# Changing a minibinder against a DUF2845 protein

The target was a DUF2845 domain-containing protein from Gammaproteobacteria, or possibly one domain of it.

Target sequence: MRYTLALPLLLVAGPLPAQTLETPGYRIEIIEQCEEGTVGCDNVLYRGTSKKSGNTLELKGRQLMRLCADGVTPCQALGYEFNNGDTRYVVGEDGHLSVTRGERTLVDQQGEWR

Its site included an acidic loop running from Glu35 to Gly40, and a stretch from Met65 to Ala77 that offered both nonpolar and charged side chains. Gln19, Glu32, Glu93 and Trp113 also contributed.

Starting design, a minibinder of 78 residues: ERRFRVNRDNTDRDGRRRYYYFTINDNGDATAYVEDEDGRELARRSYRLGRRLYRARSYRDAKRRIRRYFFRFLRSLA

A model of the two together, with the target as the first chain:
Amino acid sequence: MRYTLALPLLLVAGPLPAQTLETPGYRIEIIEQCEEGTVGCDNVLYRGTSKKSGNTLELKGRQLMRLCADGVTPCQALGYEFNNGDTRYVVGEDGHLSVTRGERTLVDQQGEWR
Amino acid sequence: ERRFRVNRDNTDRDGRRRYYYFTINDNGDATAYVEDEDGRELARRSYRLGRRLYRARSYRDAKRRIRRYFFRFLRSLA
């Protein structure tokens, strides 16, 4: 049994690759800050940049998962959720960006994952 | 060899803990399996992914391709 391959997982301690979503109004980077290969990561970094203003925003959040029929087993990655006070950011696996505050929609844009 | 796991409460409907894993080696041979809390294997399925993973357009695309087989396995248990 060769355990030198187990060390490569430990050697991935550097910056994790970002997933980039481009929408008409925003450039969004998503970084799952969990051990590589984790499904259902609950420590996800959002970094969004407004193309209009150049302003940036960083948020911490989690991966959203649909559960299987047993009600407990994750069966589909749905996207990511982040909260900034009363404002909820949802980034879908299909590339949709939704930003809401209460029942008001602040951003509703379809993007493309790069 | 890389190993993937579910980072969630793995309790099934009867309250017993289960651990779900997916491994893949450099040749693209992959195995999905589930163990109970005593380490007993409850189910297993193998895949030959080969060159499918090398066609990924990005890091995200590669993860999505790998996860699709893992989710397929998980759905087969539900």

The binder met this site chiefly through its first strand and second helix. Each variant was made from the best design so far, called the template, and compared with it. All structures, and all verdicts on binding, came from computation rather than measurement.

## Serine in place of Asn7, arginine in place of Lys63, glutamate in place of Arg75

The binder's loop residue Asn7 lay against target Thr38 and shared a backbone hydrogen bond with Val39. In the second helix, Lys63 paired with target Glu32, and Arg75 packed and hydrogen-bonded with target Cys75.

The variant's predicted bond with the target was stronger, and it became the template. Ser7 added a hydrogen bond to the target's Gly40 backbone, Arg63 kept the salt bridge, and Glu75 formed one with target Arg66. The charge reversal plausibly helped, though no change was tested alone.

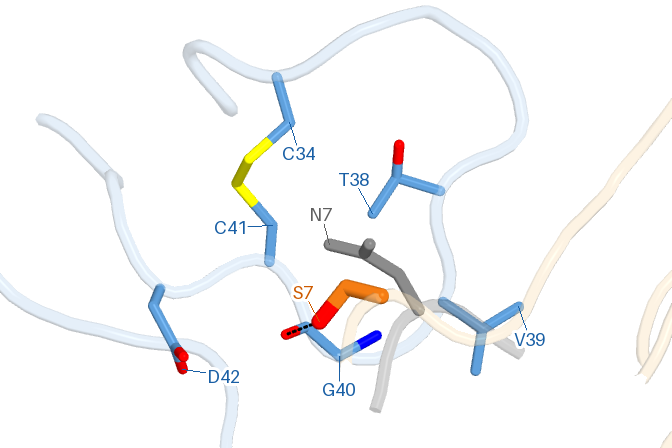
Serine in place of Asn7 near target Thr38, Val39 and Gly40, with the old side chain gray, the new one orange and target residues blue. Here and below, any dashes link polar atoms that lie close in one sampled model; a bond that most other predictions lack is treated as absent in the text.

## Tyrosine in place of Arg2, tryptophan in place of Phe71

Arg2, in the first strand, only grazed target Leu10. Phe71, in the second helix, nestled among target Val39, Met65, Pro74, Cys75, Gln76 and Ala77.

Predicted recognition was far poorer, and no reliable pose emerged. Tryptophan may have been too bulky for that pocket, although Tyr2 could share the blame.

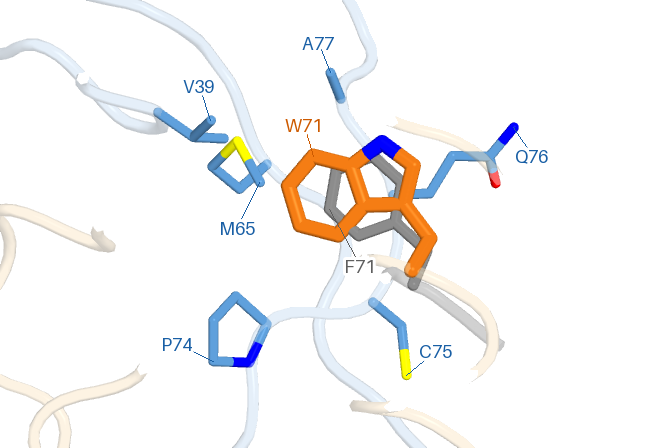
Tryptophan in place of Phe71, among target Val39, Met65 and Pro74.

## Asparagine in place of Tyr20, methionine in place of Arg55, isoleucine in place of Ser58

Tyr20, in the second strand, brushed target Thr73. Of the loop residues, Ser58 skimmed target Arg114 and Arg55 had no lasting partner.

The computed affinity trailed the template's by far, with no dependable pose. Such light contacts did not explain the loss; the binder's own fold may have suffered.

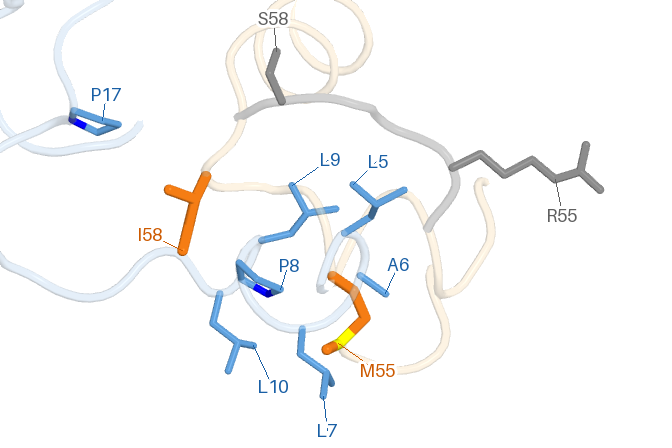
Isoleucine in place of Ser58 and methionine in place of Arg55, laid onto the earlier pose near target Leu5 to Leu10.

## Valine in place of Arg67, phenylalanine in place of Glu75

Both helix residues formed salt bridges, Arg67 with target Glu93 and Glu75 with target Arg66.

The variant was predicted to be much less able to bind, and could not be placed with confidence. Neither replacement could pair with a charge, and valine suits helices poorly, but their effects could not be separated.

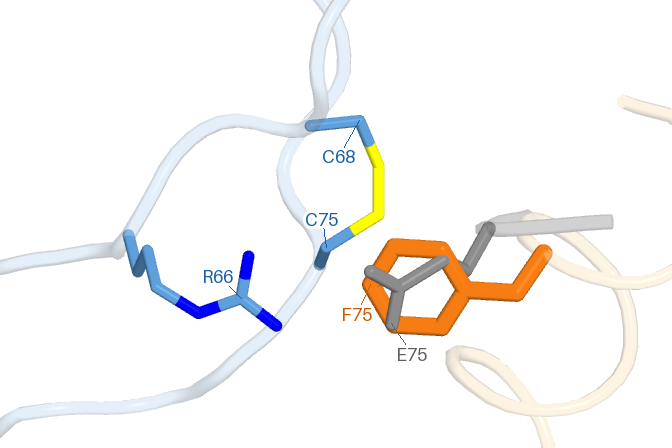
Phenylalanine in place of Glu75, laid onto the earlier pose near target Arg66 and Cys75.

## Valine in place of Arg5, isoleucine in place of Val6

In the first strand, Arg5 made backbone hydrogen bonds with target Gly37 and Val39, while Val6 rested on target Pro74.

The modelled association was disfavored relative to the template. Val5 merely brushed target Gly37, and Ile6 leaned on Val39 instead. The strand's backbone pairing had apparently loosened, a reminder that side chains can influence main-chain bonds.

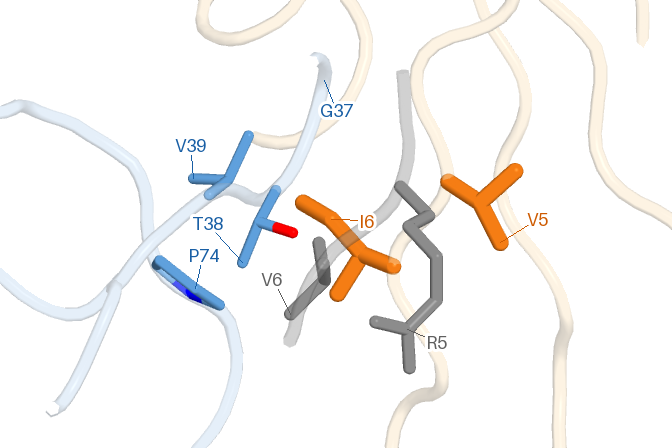
Valine in place of Arg5 and isoleucine in place of Val6, beside target Gly37, Val39 and Pro74.

## Aspartate in place of Asn10, methionine in place of Leu53 and Leu74

Loop residue Asn10 skirted target Val72, Thr73 and Pro74. Leu53, in the first helix, made no regular contact, while Leu74, in the second, packed against target Thr73.

Predicted binding deteriorated, and the pose was uncertain. Flexible methionine may have fitted Thr73 less snugly, but any of the changes could have been responsible.

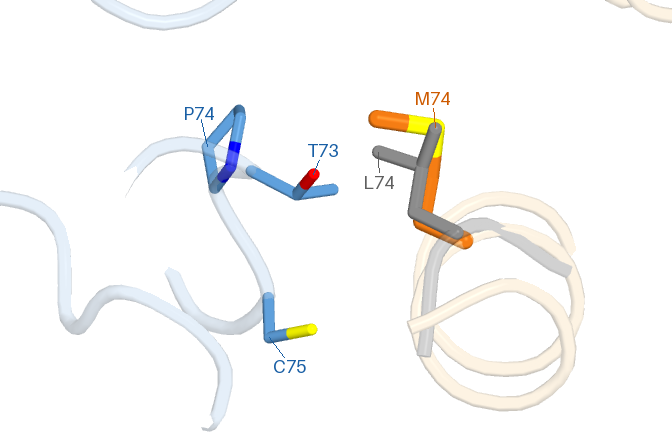
Methionine in place of Leu74, near target Thr73, Pro74 and Cys75.

## Valine in place of Ile24, glutamine in place of Ala78

Ile24, in the second strand, had no steady partner. The terminal Ala78 lay against target Cys68 and Asp70.

The predicted bond was stronger, and this variant became the template. Gln78 kept the packing and hydrogen-bonded to both the side chain and backbone of target Asp70, while binder Arg63 reached target Gln19. Since Val24 made no lasting contact, glutamine's longer, polar side chain was the likelier contributor.

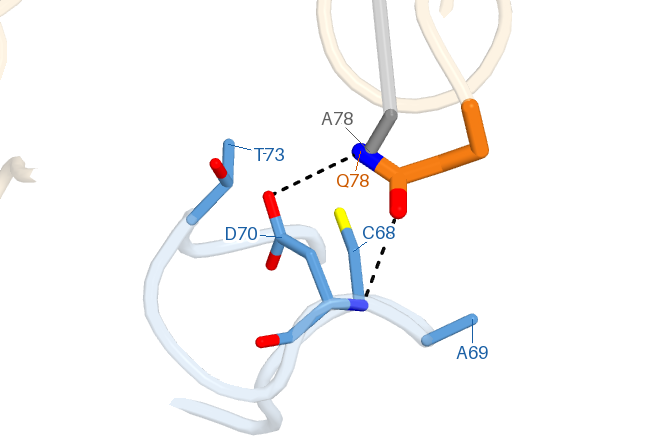
Glutamine in place of Ala78, beside target Cys68 and Asp70.

## Methionine in place of Arg67

Arg67, in the second helix, still formed its salt bridge with target Glu93.

Predicted recognition was better, and the change was carried forward. The pose shifted, Met67 just reached target Val39, and binder Arg63 lost its bond to target Gln19. These contacts hardly explained the gain. Methionine, which suits a helix better than the valine tried earlier, may have let the binder settle more comfortably.

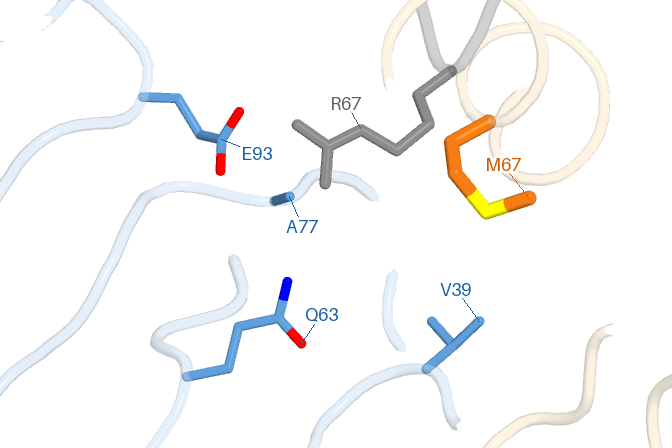
Methionine in place of Arg67, near target Val39 and Glu93.

## Arginine in place of Thr11, leucine in place of Tyr33

Neither Thr11, in a loop, nor Tyr33, in the third strand, touched the target consistently.

The computed affinity roughly equalled the template's, and the template was retained. The pose moved and binder Met67 packed against target Val39, but both new residues stayed clear of the interface, which probably explained the indifference.

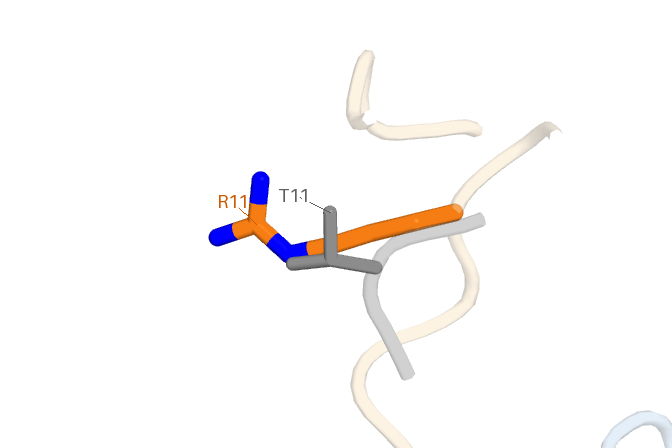
Arginine in place of Thr11, with no target residue close enough to draw.

## Leucine in place of Arg8, alanine in place of Asn10, valine in place of Arg57

Of these loop residues, only Asn10 had a regular contact, a glancing one with target Val72.

The variant was expected to bind about as well, and was not adopted. In a shifted pose, Leu8 packed on target Val39 and binder Tyr59 on target Leu9. Binder Arg2 and Arg5 lost their salt bridges to target Glu36 and Glu35, so new packing may have offset lost polar contacts.

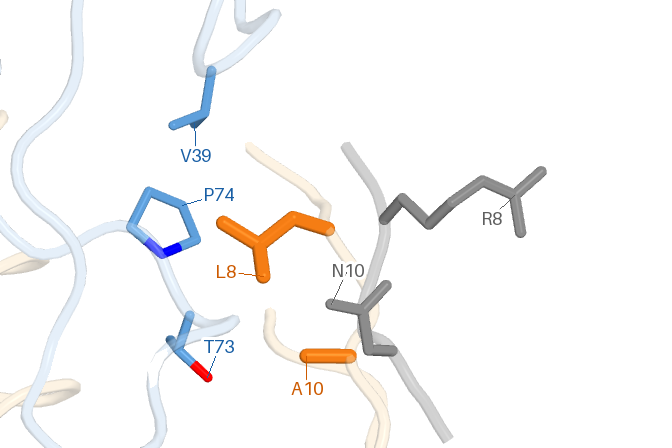
Alanine in place of Asn10 and leucine in place of Arg8, near target Val39, Thr73 and Pro74, with the old binder laid onto the new pose.

## Arginine in place of Thr11

Thr11, the loop residue without a steady partner, was now changed alone.

The modelled association was on par with the template, which stayed. Arg11 only grazed target Asp70 and Val72, apparently too fleetingly for the opposite charges to help.

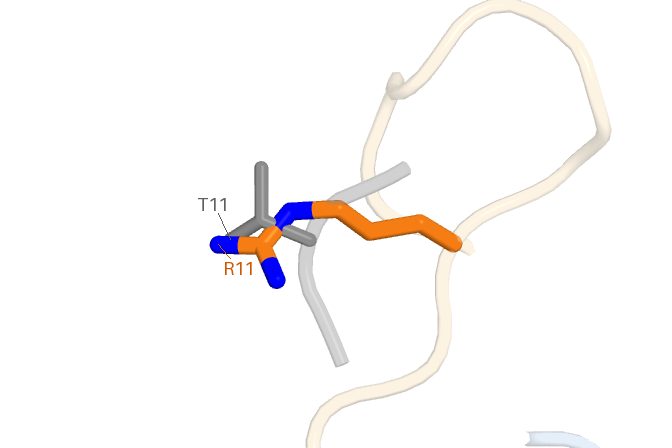
Arginine in place of Thr11, with the old binder laid onto the new pose and no target residue near enough to draw.

## Leucine in place of Val6 and Arg8, alanine in place of Asn10

Strand residue Val6 rested on target Pro74. In the following loop, Arg8 had no fixed partner and Asn10 brushed target Val72.

Predicted binding declined. The pose shifted, with Leu6 moving to target Gly37 and Leu8 covering Val39 and Pro74. Binder Phe4 lost its packing, and Arg2 and Arg5 their salt bridges. Those bridges had been lost before without net cost, so the two leucines may together have displaced the strand.

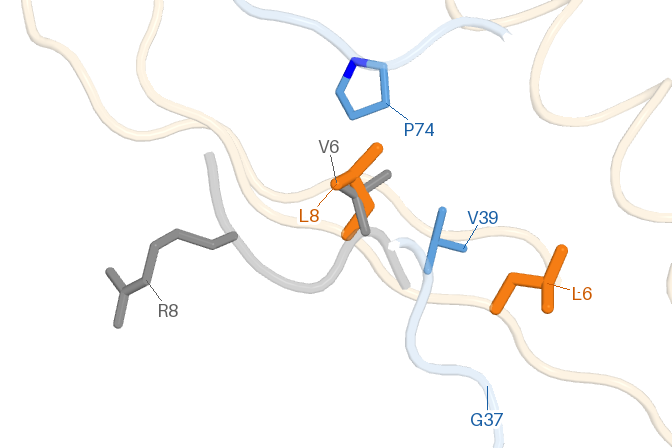
Leucine in place of Val6 and Arg8, near target Gly37, Val39 and Pro74, with the old binder laid onto the new pose.

## Leucine in place of Phe70

Phe70, in the second helix, packed against target Val39.

The predicted bond was weaker. Leu70 made no lasting contact, the pose shifted, and binder Gln78 lost its hydrogen bond to the side chain of target Asp70. Leucine, though also hydrophobic, seemed to lack the ring's reach.

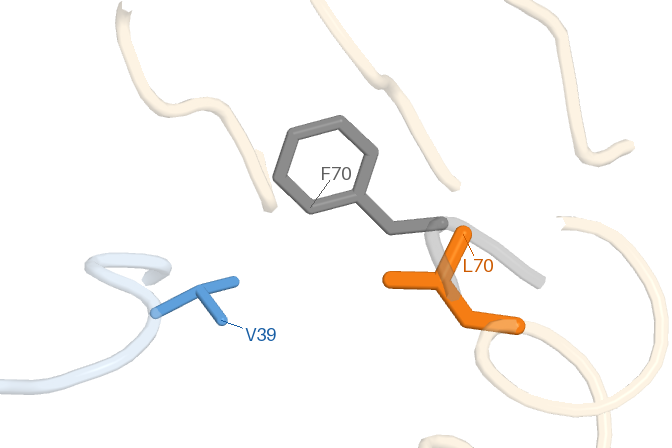
Leucine in place of Phe70, near target Val39.

## Leucine in place of Val6, glutamate in place of Asp26

Val6 lay on target Pro74, while loop residue Asp26 skimmed target Leu7 and Leu11.

Predicted recognition was intact, and the template stood. Leu6 touched both target Val39 and Pro74, and Glu26 remained peripheral. Leucine therefore seemed tolerable at position 6 when binder Arg8 and Asn10 were left alone.

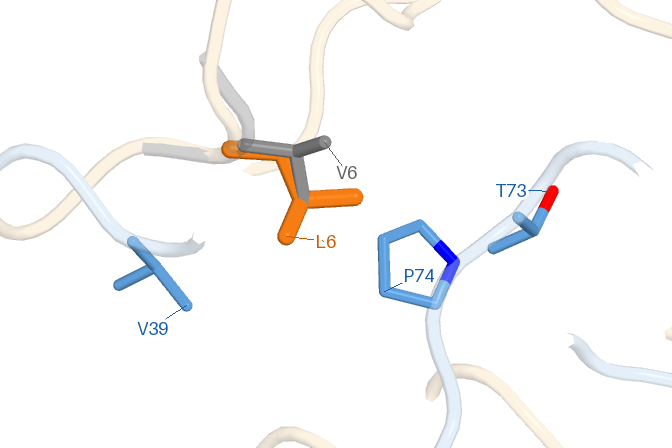
Leucine in place of Val6, beside target Val39 and Pro74.

## Glutamate in place of Ser7, isoleucine in place of Leu53, lysine in place of Arg55

Ser7 shared a backbone hydrogen bond with target Val39, as did Leu53, in the first helix, with target Ala6. Loop residue Arg55 had no steady partner.

The computed affinity about matched that of the template, which was kept. Glu7 preserved its backbone bond, probably because that bond needed no particular side chain. Ile53 lost its contact at no evident cost, and Lys55 made none.

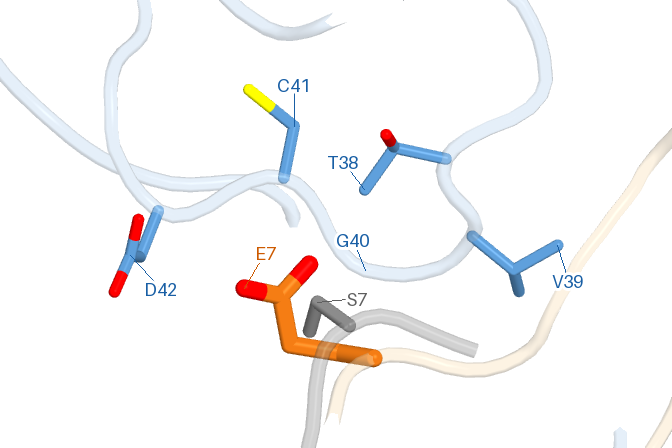
Glutamate in place of Ser7, near target Thr38, Val39 and Gly40.

## Asparagine in place of Arg60, glutamate in place of Phe71

In the second helix, Arg60 hydrogen-bonded to target Gln19, lay against Trp113 and formed a salt bridge with Glu93. Phe71 filled the pocket between target Val39, Met65 and Pro74.

The variant was predicted to be far less able to bind, and had no credible pose. Asparagine lacked arginine's length and charge, while glutamate would have put a charge in a largely nonpolar pocket. Either might have sufficed.

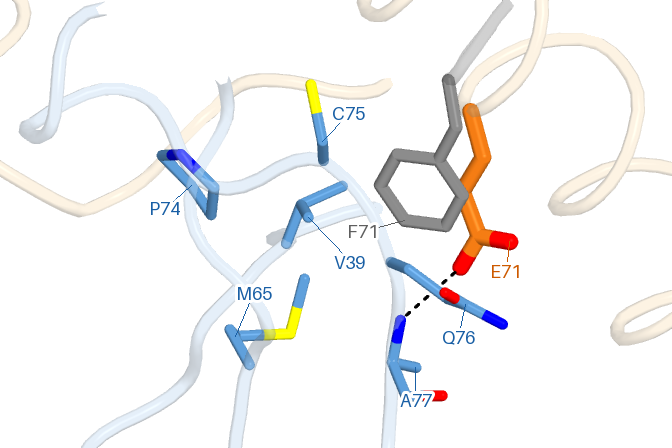
Glutamate in place of Phe71, among target Val39, Met65 and Pro74.

## Isoleucine in place of Arg2, glutamine in place of Leu74

In this template, strand residue Arg2 paired with target Glu36 and hydrogen-bonded to the backbone of Leu10 and Val12. Helix residue Leu74 covered target Thr73 and Pro74.

The modelled association was less favorable. In a shifted pose, Ile2 had no steady contact and Gln74 retained only target Thr73. Both the lost polar bonds and the reduced nonpolar packing may have mattered.

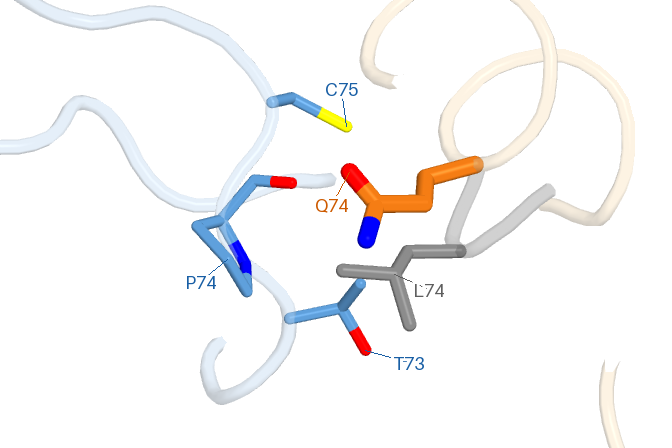
Glutamine in place of Leu74, near target Thr73 and Pro74.

## Alanine in place of Arg2, asparagine in place of Ser7, glycine in place of Leu74

Arg2 held target Glu36, Leu10 and Val12, Ser7 bonded to the target's Val39 backbone, and Leu74 lay on target Thr73 and Pro74.

Predicted binding deteriorated sharply. The pose moved, Ala2 lost contact, Asn7 only grazed target Arg62, and Gly74 scarcely touched its neighbors. Binder Arg5 and Phe71 also let go of target Val39. Asparagine had bonded to Val39 in the starting design, so suspicion fell on the two truncations, particularly helix-weakening glycine.

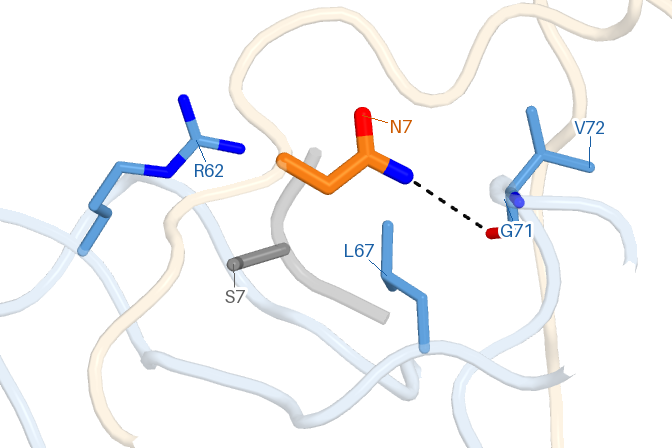
Asparagine in place of Ser7, near target Arg62, Leu67 and Val72, with the old binder laid onto the new pose.

## Leucine in place of Phe4, lysine in place of Arg64

Strand residue Phe4 packed on target Gly37, and helix residue Arg64 brushed target Glu93.

The predicted bond was weaker than the template's. Leu4 still met target Gly37, while Lys64 had no regular partner. A flat ring may cover glycine's exposed backbone better, but these small differences left the cause unclear.

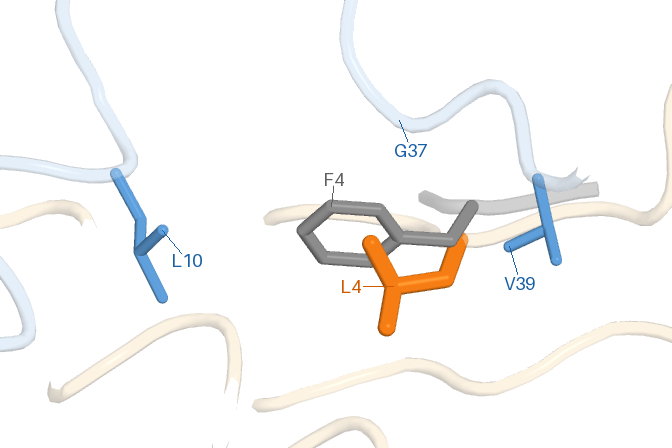
Leucine in place of Phe4, near target Leu10, Gly37 and Val39.

## The final design and the target's preferences

The best design was the variant that introduced methionine in place of Arg67, and it also carried Ser7, Val24, Arg63, Glu75 and Gln78. It was predicted to bind far better than the start, with a confidently modelled interface.

Final sequence: ERRFRVSRDNTDRDGRRRYYYFTVNDNGDATAYVEDEDGRELARRSYRLGRRLYRARSYRDARRRIMRYFFRFLESLQ

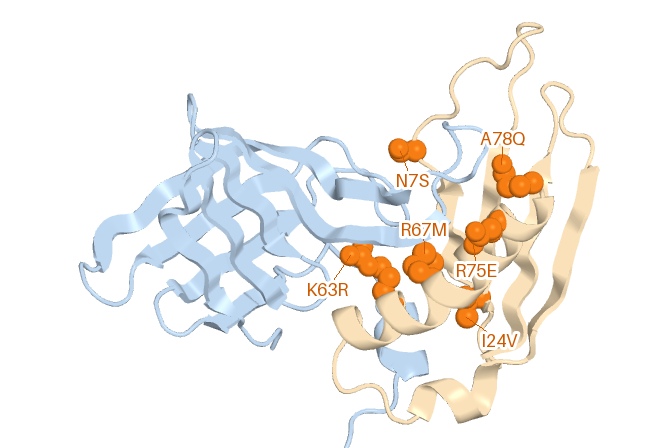
The final complex, with the target pale blue, the binder pale orange and side chains that differ from the start as orange spheres.

The predictions favored a nonpolar face on the binder's second helix: Phe71 in the pocket, Phe70 on target Val39, Leu74 on target Thr73 and Pro74, and methionine rather than arginine at 67. Only the preferences at 67 and 70 were isolated by single changes.

Around that face, they favored complementary polar groups: Arg60 for target Gln19 and Glu93, Arg63 for target Glu32, Glu75 for target Arg66, and Gln78 for target Asp70. Along the acidic loop, they favored a strand carrying Arg2, Phe4, Arg5 and an aliphatic residue at 6, with backbone bonds to target Gly37 and Val39. Binder positions 7 and 11 were more permissive.

On these predictions, the changes to avoid were extra bulk or charge at 71, a smaller side chain at 70, replacement of Leu74, and combinations that pulled the first strand away from the target's loop.